The starting design is an antibody Fv modelled against a fibronectin type-III domain of human usherin, where it sits mainly across the target's strands.

Target sequence: PEGIPSPELFSDTPTSVIISWQPPTHPNGLVENFTIERRVKGKEEVTTLVTLPRSHSMRFIDKTSALSPWTKYEYRVLMSTLHGGTNSSAWVEVTTRPS

Starting design: VH: QVQLVQSGAEVKKPGASVKVSCKASGYTLKYLDTHWVRQAPGQGLEWMGRISLYSGETKYAPRLQDRVTMTRDTSTSTVYMELSSLRSEDTAVYYCARSWVDIILYWGQGTTVTVSS VL: DVVMTQSPLSLPVTLGQPASISCKSSQSLLPKDGINMLNWFQQRPGQSPRRLIYWGDNRASGVPDRFSGSGSGTDFTLKISRVEAEDVGVYYCMQSYSTPWTFGQGTRLEIK

Predicted structure:
Amino acid sequence: PEGIPSPELFSDTPTSVIISWQPPTHPNGLVENFTIERRVKGKEEVTTLVTLPRSHSMRFIDKTSALSPWTKYEYRVLMSTLHGGTNSSAWVEVTTRPS
Amino acid sequence: QVQLVQSGAEVKKPGASVKVSCKASGYTLKYLDTHWVRQAPGQGLEWMGRISLYSGETKYAPRLQDRVTMTRDTSTSTVYMELSSLRSEDTAVYYCARSWVDIILYWGQGTTVTVSS
Amino acid sequence: DVVMTQSPLSLPVTLGQPASISCKSSQSLLPKDGINMLNWFQQRPGQSPRRLIYWGDNRASGVPDRFSGSGSGTDFTLKISRVEAEDVGVYYCMQSYSTPWTFGQGTRLEIK
Repeated sequence: PEGIPSPELFSDTPTSVIISWQPPTHPNGLVENFTIERRVKGKEEVTTLVTLPRSHSMRFIDKTSALSPWTKYEYRVLMSTLHGGTNSSAWVEVTTRPS
Repeated sequence: QVQLVQSGAEVKKPGASVKVSCKASGYTLKYLDTHWVRQAPGQGLEWMGRISLYSGETKYAPRLQDRVTMTRDTSTSTVYMELSSLRSEDTAVYYCARSWVDIILYWGQGTTVTVSS
Repeated sequence: DVVMTQSPLSLPVTLGQPASISCKSSQSLLPKDGINMLNWFQQRPGQSPRRLIYWGDNRASGVPDRFSGSGSGTDFTLKISRVEAEDVGVYYCMQSYSTPWTFGQGTRLEIK
């Protein structure tokens, strides 16, 4: 069993981040949903942004008012299977654009 | 700052082929797709197909699939579009565009291809 | 193929006044995740297309806030709150829901 590939991140505006991910290369069960999490680089607090069904297009935009320009954030994708197990990608860093 | 730079204008006779290049300068995201979109004089935009820069996988518009071929060179971040068996109706400006997923981020400057007898 | 229909095809507008462009698709562009796969582009005379709006209502970086997108499913609208001289050009909607990607016919915006 292998973990979820790291998501790709792109900051289009100073207060938005676009996320795209892929299913695991060796799925060990039926994926039920995906959960997107965010944290500020260097801080422990984790924010759950959304939980999306397995039929989702595997993309999401974070444009919450919590994002600051020119700020480092980390995102990861969690995958939950039908059996209730949850796997996550590594955290991936992105810096929002300056204003 | 990313720029897409296309090869220069071409004048071709009917029945010939044309090959247009599209090269990114600056930083390029890993998962970009390159699309080709053409515009006949005074007309709207027509999507021709795409190629994944990462995997090389292609998808062509059904109207053109027998005549269009797209290839890429990952080391130079360059994509090539070749259109064969040219007809006068292929006279157009050919644009490359690069997308992150389905969001087009960059457009090239366009390459004029003129097909005349 | 998904057919994209724009109206009006010609849009004369007095400088400083609002403009509104309709785009309708022959099928829903809203997949299960609630993100509309509809894009707007501007093409100024003699230039390449320029991205304006993606996913129905997300303004691209560098696009003035007088441009906005709205709508869902099959009916979409691009609005310009106050038309400026630099807004002259042709506006295209495009669906990215299925291949082949298809464009509307274009709406030519002119200052009258």

Numbering runs sequentially along each chain. Antibody residues are marked heavy or light, and all others belong to the target. Heavy CDR-H3 covers Phe10 and Ile18 and reaches Arg59, CDR-H1 lies by Glu8, and the light chain meets Asp12, Ile61 and Lys63. All structures and outcomes here are computed, not measured in an assay.

Q: Heavy Leu32, in CDR-H1, has no steady contact with the target. With serine in its place, how does predicted affinity compare with the starting design's?

A: The candidate far outperforms it and becomes the parent, the design on which further mutations are made. Serine makes no steady contact either, but the backbones of heavy Lys30 and heavy Tyr31 now hydrogen-bond to Glu8. The smaller side chain may let the loop settle against the target.

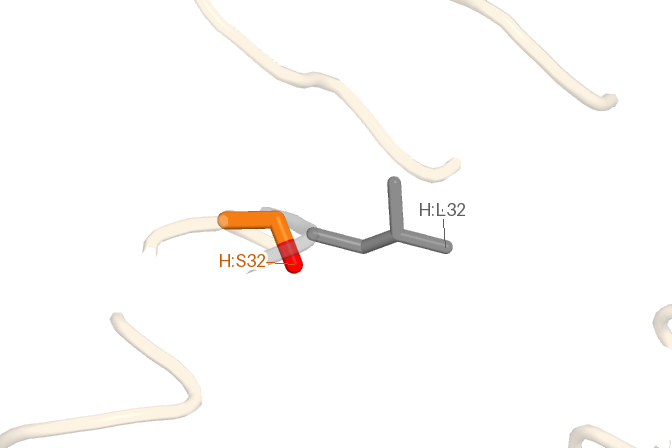
Serine (orange) in place of heavy Leu32 (gray), with no target residue (blue in close-ups) near enough to draw. Here and below, any dashes link polar atoms that lie close in one sampled model; the text follows the consensus of the predictions, so the two can differ.

Q: Heavy Tyr31, next door, rests against Gln22 as well as Glu8. Does histidine in its place strengthen predicted binding?

A: No, modelled binding weakens, and the parent stays. Histidine touches and hydrogen-bonds to Glu8, but the Gln22 contact and both of the loop's backbone bonds to Glu8 disappear. Its smaller ring probably cannot span the site.

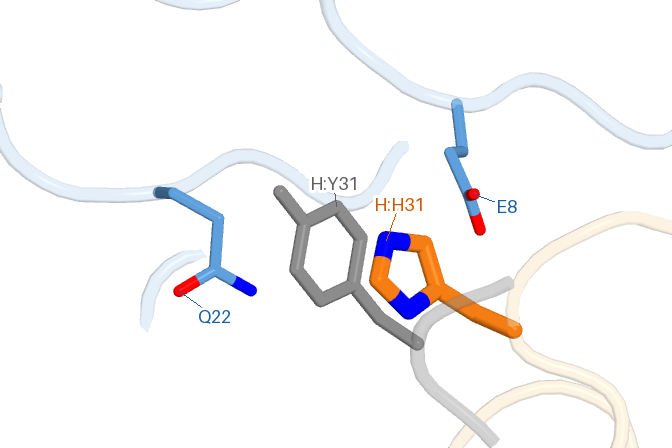
Histidine in place of heavy Tyr31, with target Glu8 and Gln22.

Q: Heavy Asp102, in CDR-H3, forms a salt bridge with Arg59. Is a candidate with asparagine there predicted to be at least as good as the parent?

A: Yes, it surpasses the parent and replaces it. Asparagine holds Arg59 through a hydrogen bond. The contacts alone do not explain the gain, though a negative charge may be costly to bury here.

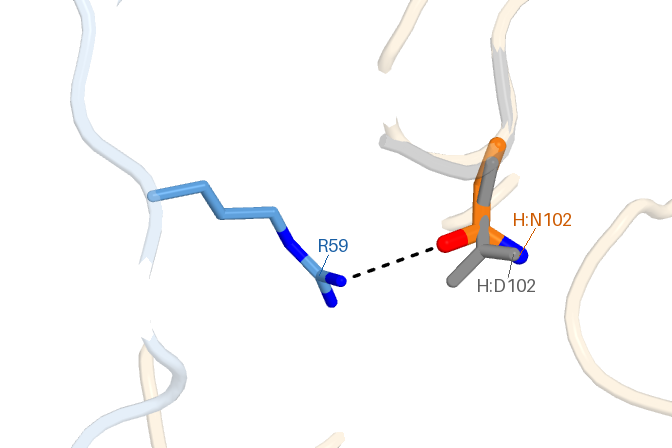
Asparagine in place of heavy Asp102, with target Arg59.

Q: Light Tyr54, in the framework, hydrogen-bonds to Asp12 and lies against it, Ile18 and Ile61. How does glycine in its place compare in predicted affinity?

A: It falls far short of the parent. Glycine makes no steady contact, the antibody shifts, and heavy Leu105 leaves Phe10. The tyrosine likely anchors the pose by serving polar and nonpolar neighbours at once.

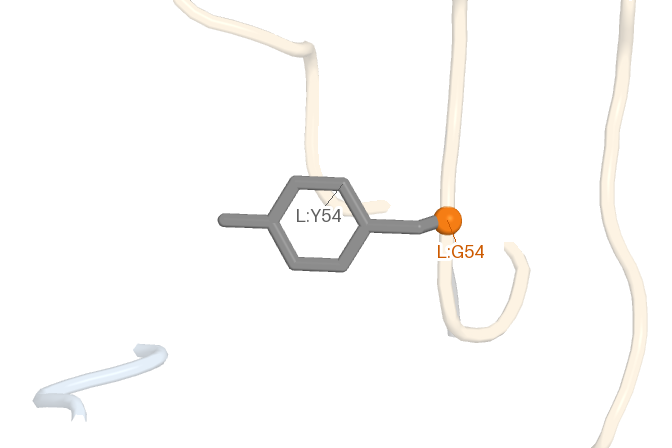
Glycine in place of light Tyr54, with the parent overlaid on the new pose and no target residue near enough to draw.

Q: Does leucine in place of heavy Tyr31, which spans Glu8 and Gln22, tighten the modelled hold?

A: No, predicted binding is weaker, so tyrosine stays. Leucine keeps Gln22 but loses Glu8, the reverse of histidine. Tyrosine's advantage seems to be engaging both.

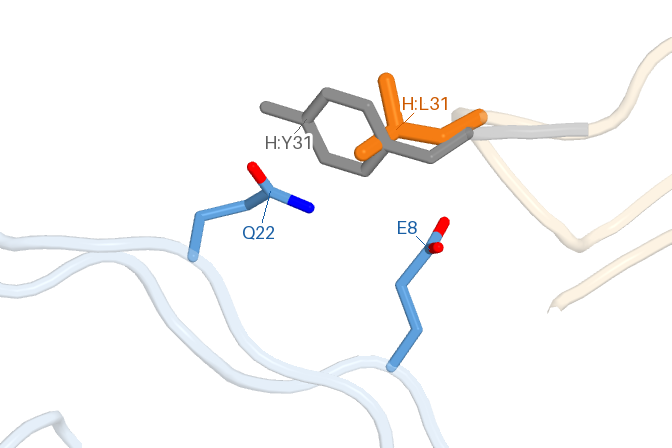
Leucine in place of heavy Tyr31, with target Glu8 and Gln22.

Q: Light Trp55, in CDR-L2, leans on Arg59 and Ile61. Does methionine in its place at least match the parent's predicted binding?

A: No, it falls short and is dropped. Methionine touches only Ile61, and heavy Asn102 loses its bond to Arg59. The broad ring probably helps hold that arginine in position.

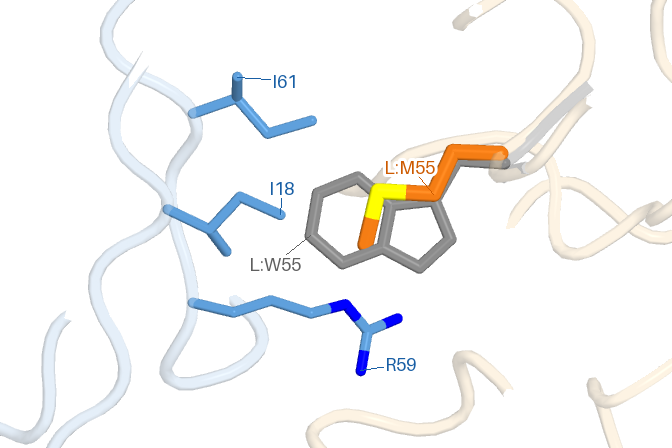
Methionine in place of light Trp55, with target Ile18, Arg59 and Ile61.

Q: Light Ile35, in CDR-L1, touches Arg59. How does computed affinity compare with tyrosine in its place?

A: This candidate outperforms the parent and is carried forward. Tyrosine lies along Arg59, Phe60 and Ile61 and hydrogen-bonds to the Ile61 backbone. Nearby, the heavy Val101 backbone gains a bond to Arg59, while light Asp33 trades Ser57 and Arg59 for Pro53 and Ser55. A long ring with a polar tip appears to suit this strand.

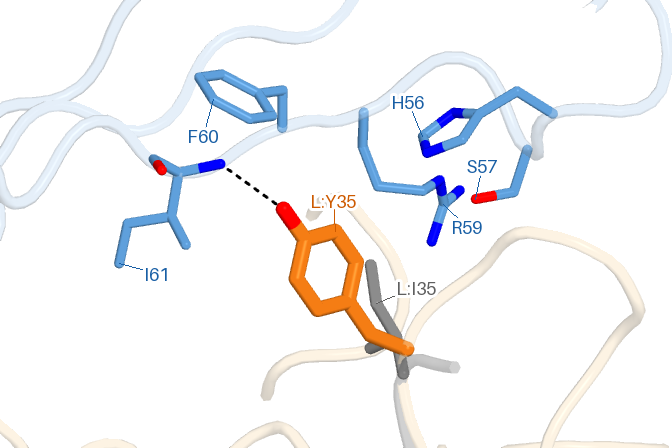
Tyrosine in place of light Ile35, with target Arg59, Phe60 and Ile61.

Q: Heavy Trp100, in CDR-H3, covers Glu8, Leu9, Phe10, Ile18 and Ser20, and hydrogen-bonds to Glu8. Does histidine in its place strengthen predicted binding?

A: No, computed binding is far weaker, and the parent stands. Histidine touches Glu8 and bonds to Ser20 but gives up Leu9, Phe10 and Ile18. Leaving that hydrophobic patch is the likely cost.

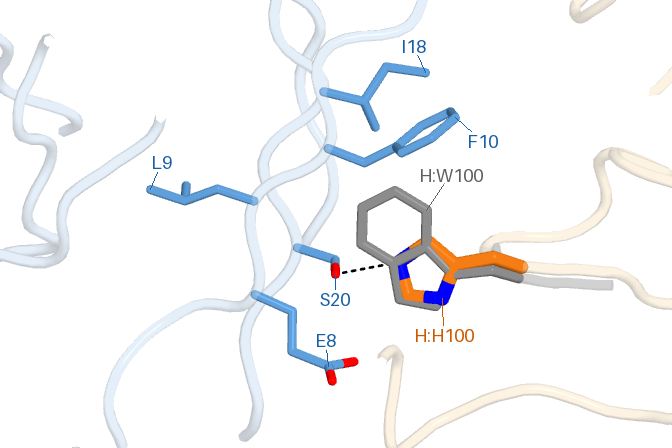
Histidine in place of heavy Trp100, with target Glu8, Phe10, Ile18 and Ser20.

Q: Light Tyr35 lines the strand from Arg59 to Ile61. With the parent's predicted binding as the bar, does arginine in its place clear it?

A: No, it falls below, and tyrosine is kept. Arginine only grazes Phe60 and Ile61, without the backbone bond. A flexible chain probably fits less snugly than a ring, and Arg59 may repel its charge.

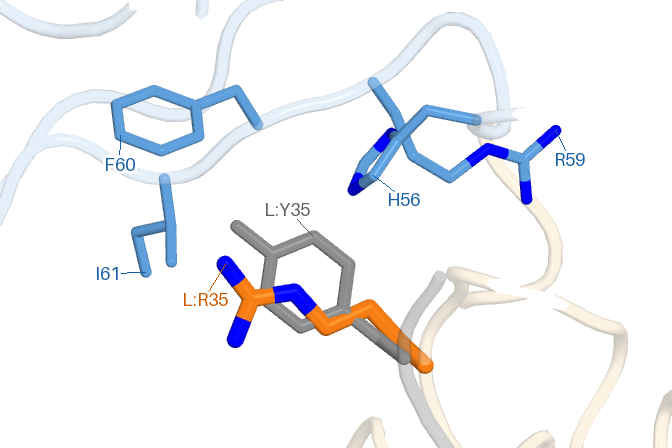
Arginine in place of light Tyr35, with target Arg59, Phe60 and Ile61.

Q: Light Asp33, in CDR-L1, meets a target loop at Pro53, Ser55 and His56. How does asparagine in its place compare in expected affinity?

A: It closely matches the parent, which stays. Asparagine keeps the Ser55 hydrogen bond and touches His56, losing Pro53 but pairing backbones with Ser57. The charge seems dispensable.

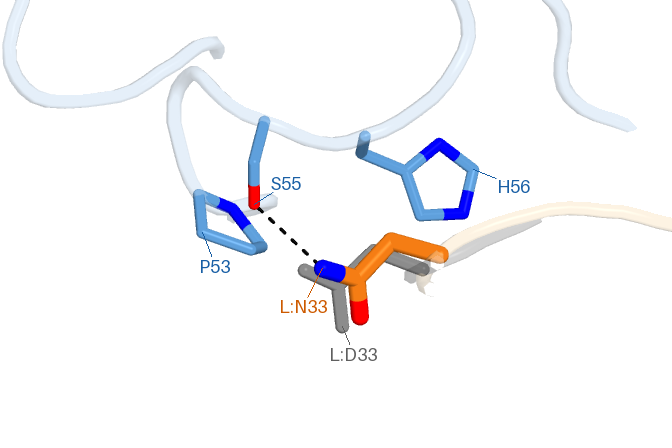
Asparagine in place of light Asp33, with target Pro53, Ser55 and His56.

Q: Light Met37, also in CDR-L1, just brushes Arg59. Does aspartate in its place strengthen the modelled hold?

A: No, predicted binding stays roughly level, and methionine remains. Aspartate forms a salt bridge with Arg59 while heavy Asn102 loses its bond to that residue, so the changes may cancel.

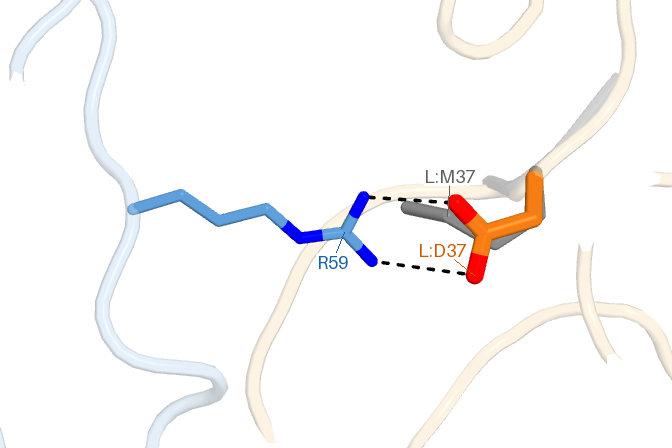
Aspartate in place of light Met37, with target Arg59.

Q: Heavy Asn102 hydrogen-bonds to Arg59. Is glycine in its place predicted to do at least as well?

A: Yes, it about matches the parent, without replacing it. Glycine scarcely reaches Arg59, which suggests that asparagine's earlier gain owes more to removing aspartate than to its hydrogen bond.

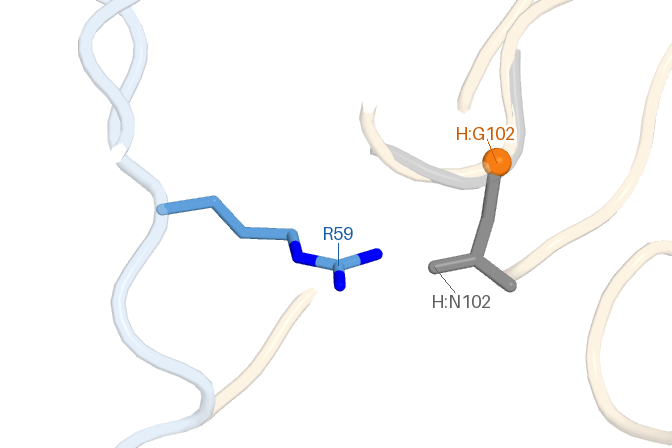
Glycine in place of heavy Asn102, with target Arg59.

Q: How does predicted affinity compare with tyrosine in place of heavy Trp100, which covers the patch around Phe10 and Ile18?

A: It falls far below the parent's. Tyrosine touches Glu8 and Phe10 and hydrogen-bonds to Ser20 and the Glu8 backbone, but misses Leu9 and Ile18. Polar bonds apparently cannot replace the larger ring's coverage.

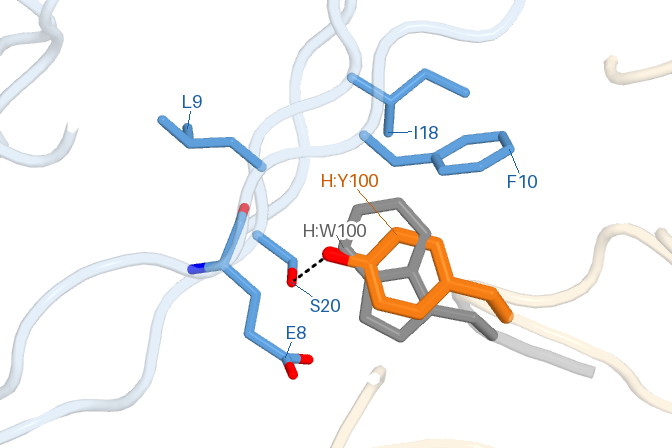
Tyrosine in place of heavy Trp100, with target Glu8, Phe10, Ile18 and Ser20.

Q: Heavy Leu105, in CDR-H3, sits against Phe10. Does tryptophan in its place strengthen computed binding?

A: No, the prediction hardly moves, and leucine stays. Tryptophan adds Asp12 and Ile18 to the Phe10 contact, but light Tyr54 loses Ile61. Disturbing that neighbour may offset the extra reach.

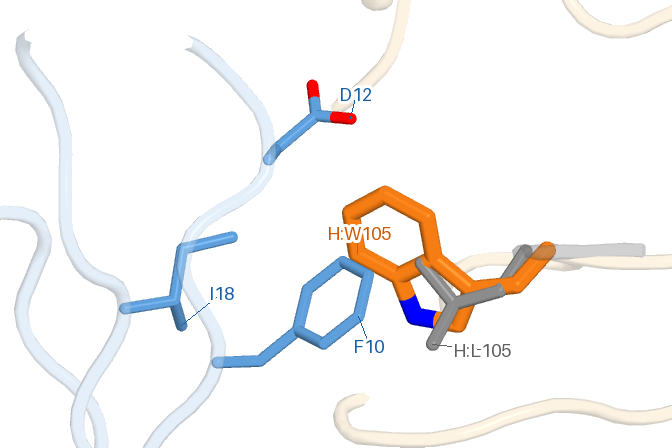
Tryptophan in place of heavy Leu105, with target Phe10, Asp12 and Ile18.

Q: Heavy Trp100 bridges the strands bearing Phe10 and Ile18. Does asparagine in its place meet the parent's standard of predicted binding?

A: No, it misses by a wide margin and is set aside. No reliable pose emerges, so its contacts cannot be described. A small polar side chain presumably leaves the hydrophobic patch uncovered.

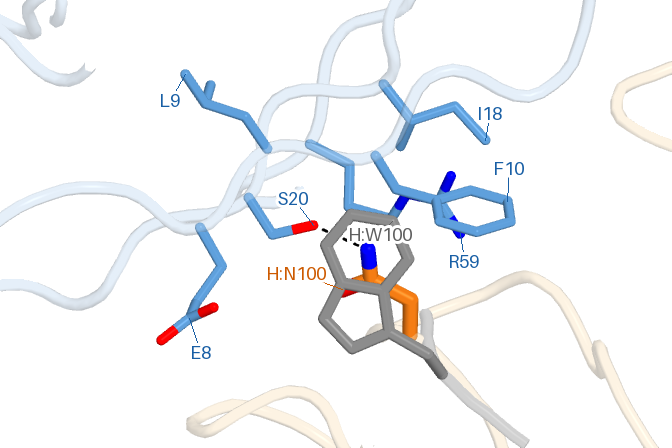
Asparagine in place of heavy Trp100, with target Glu8, Phe10, Ile18 and Arg59.

The best design carries heavy Ser32, heavy Asn102 and light Tyr35. It is predicted to bind far better than the start, with a confidently modelled interface.

Final design: VH: QVQLVQSGAEVKKPGASVKVSCKASGYTLKYSDTHWVRQAPGQGLEWMGRISLYSGETKYAPRLQDRVTMTRDTSTSTVYMELSSLRSEDTAVYYCARSWVNIILYWGQGTTVTVSS VL: DVVMTQSPLSLPVTLGQPASISCKSSQSLLPKDGYNMLNWFQQRPGQSPRRLIYWGDNRASGVPDRFSGSGSGTDFTLKISRVEAEDVGVYYCMQSYSTPWTFGQGTRLEIK

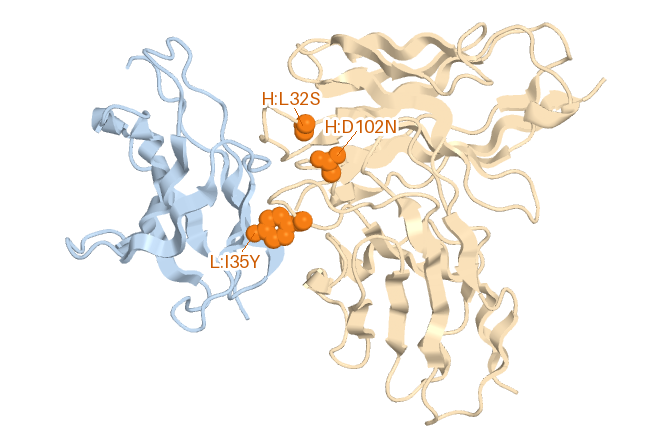
The final complex, with the target pale blue, the antibody pale orange and the side chains that differ from the start as orange spheres.

Against this target, the predictions favor large aromatic side chains across the strands: heavy Trp100 over Leu9, Phe10 and Ile18, light Tyr54 at Asp12 and Ile18, and light Trp55 and light Tyr35 along Arg59 and Ile61. In CDR-H1 they favor heavy Tyr31 spanning Glu8 and Gln22, with a small serine beside it. Heavy position 102 does better uncharged, while the mutations tried at light 33, light 37 and heavy 105 make little difference.

The predictions argue against replacing those aromatics, above all heavy Trp100 and light Tyr54, and against assuming that a salt bridge to Arg59 or a few extra contacts will improve a design.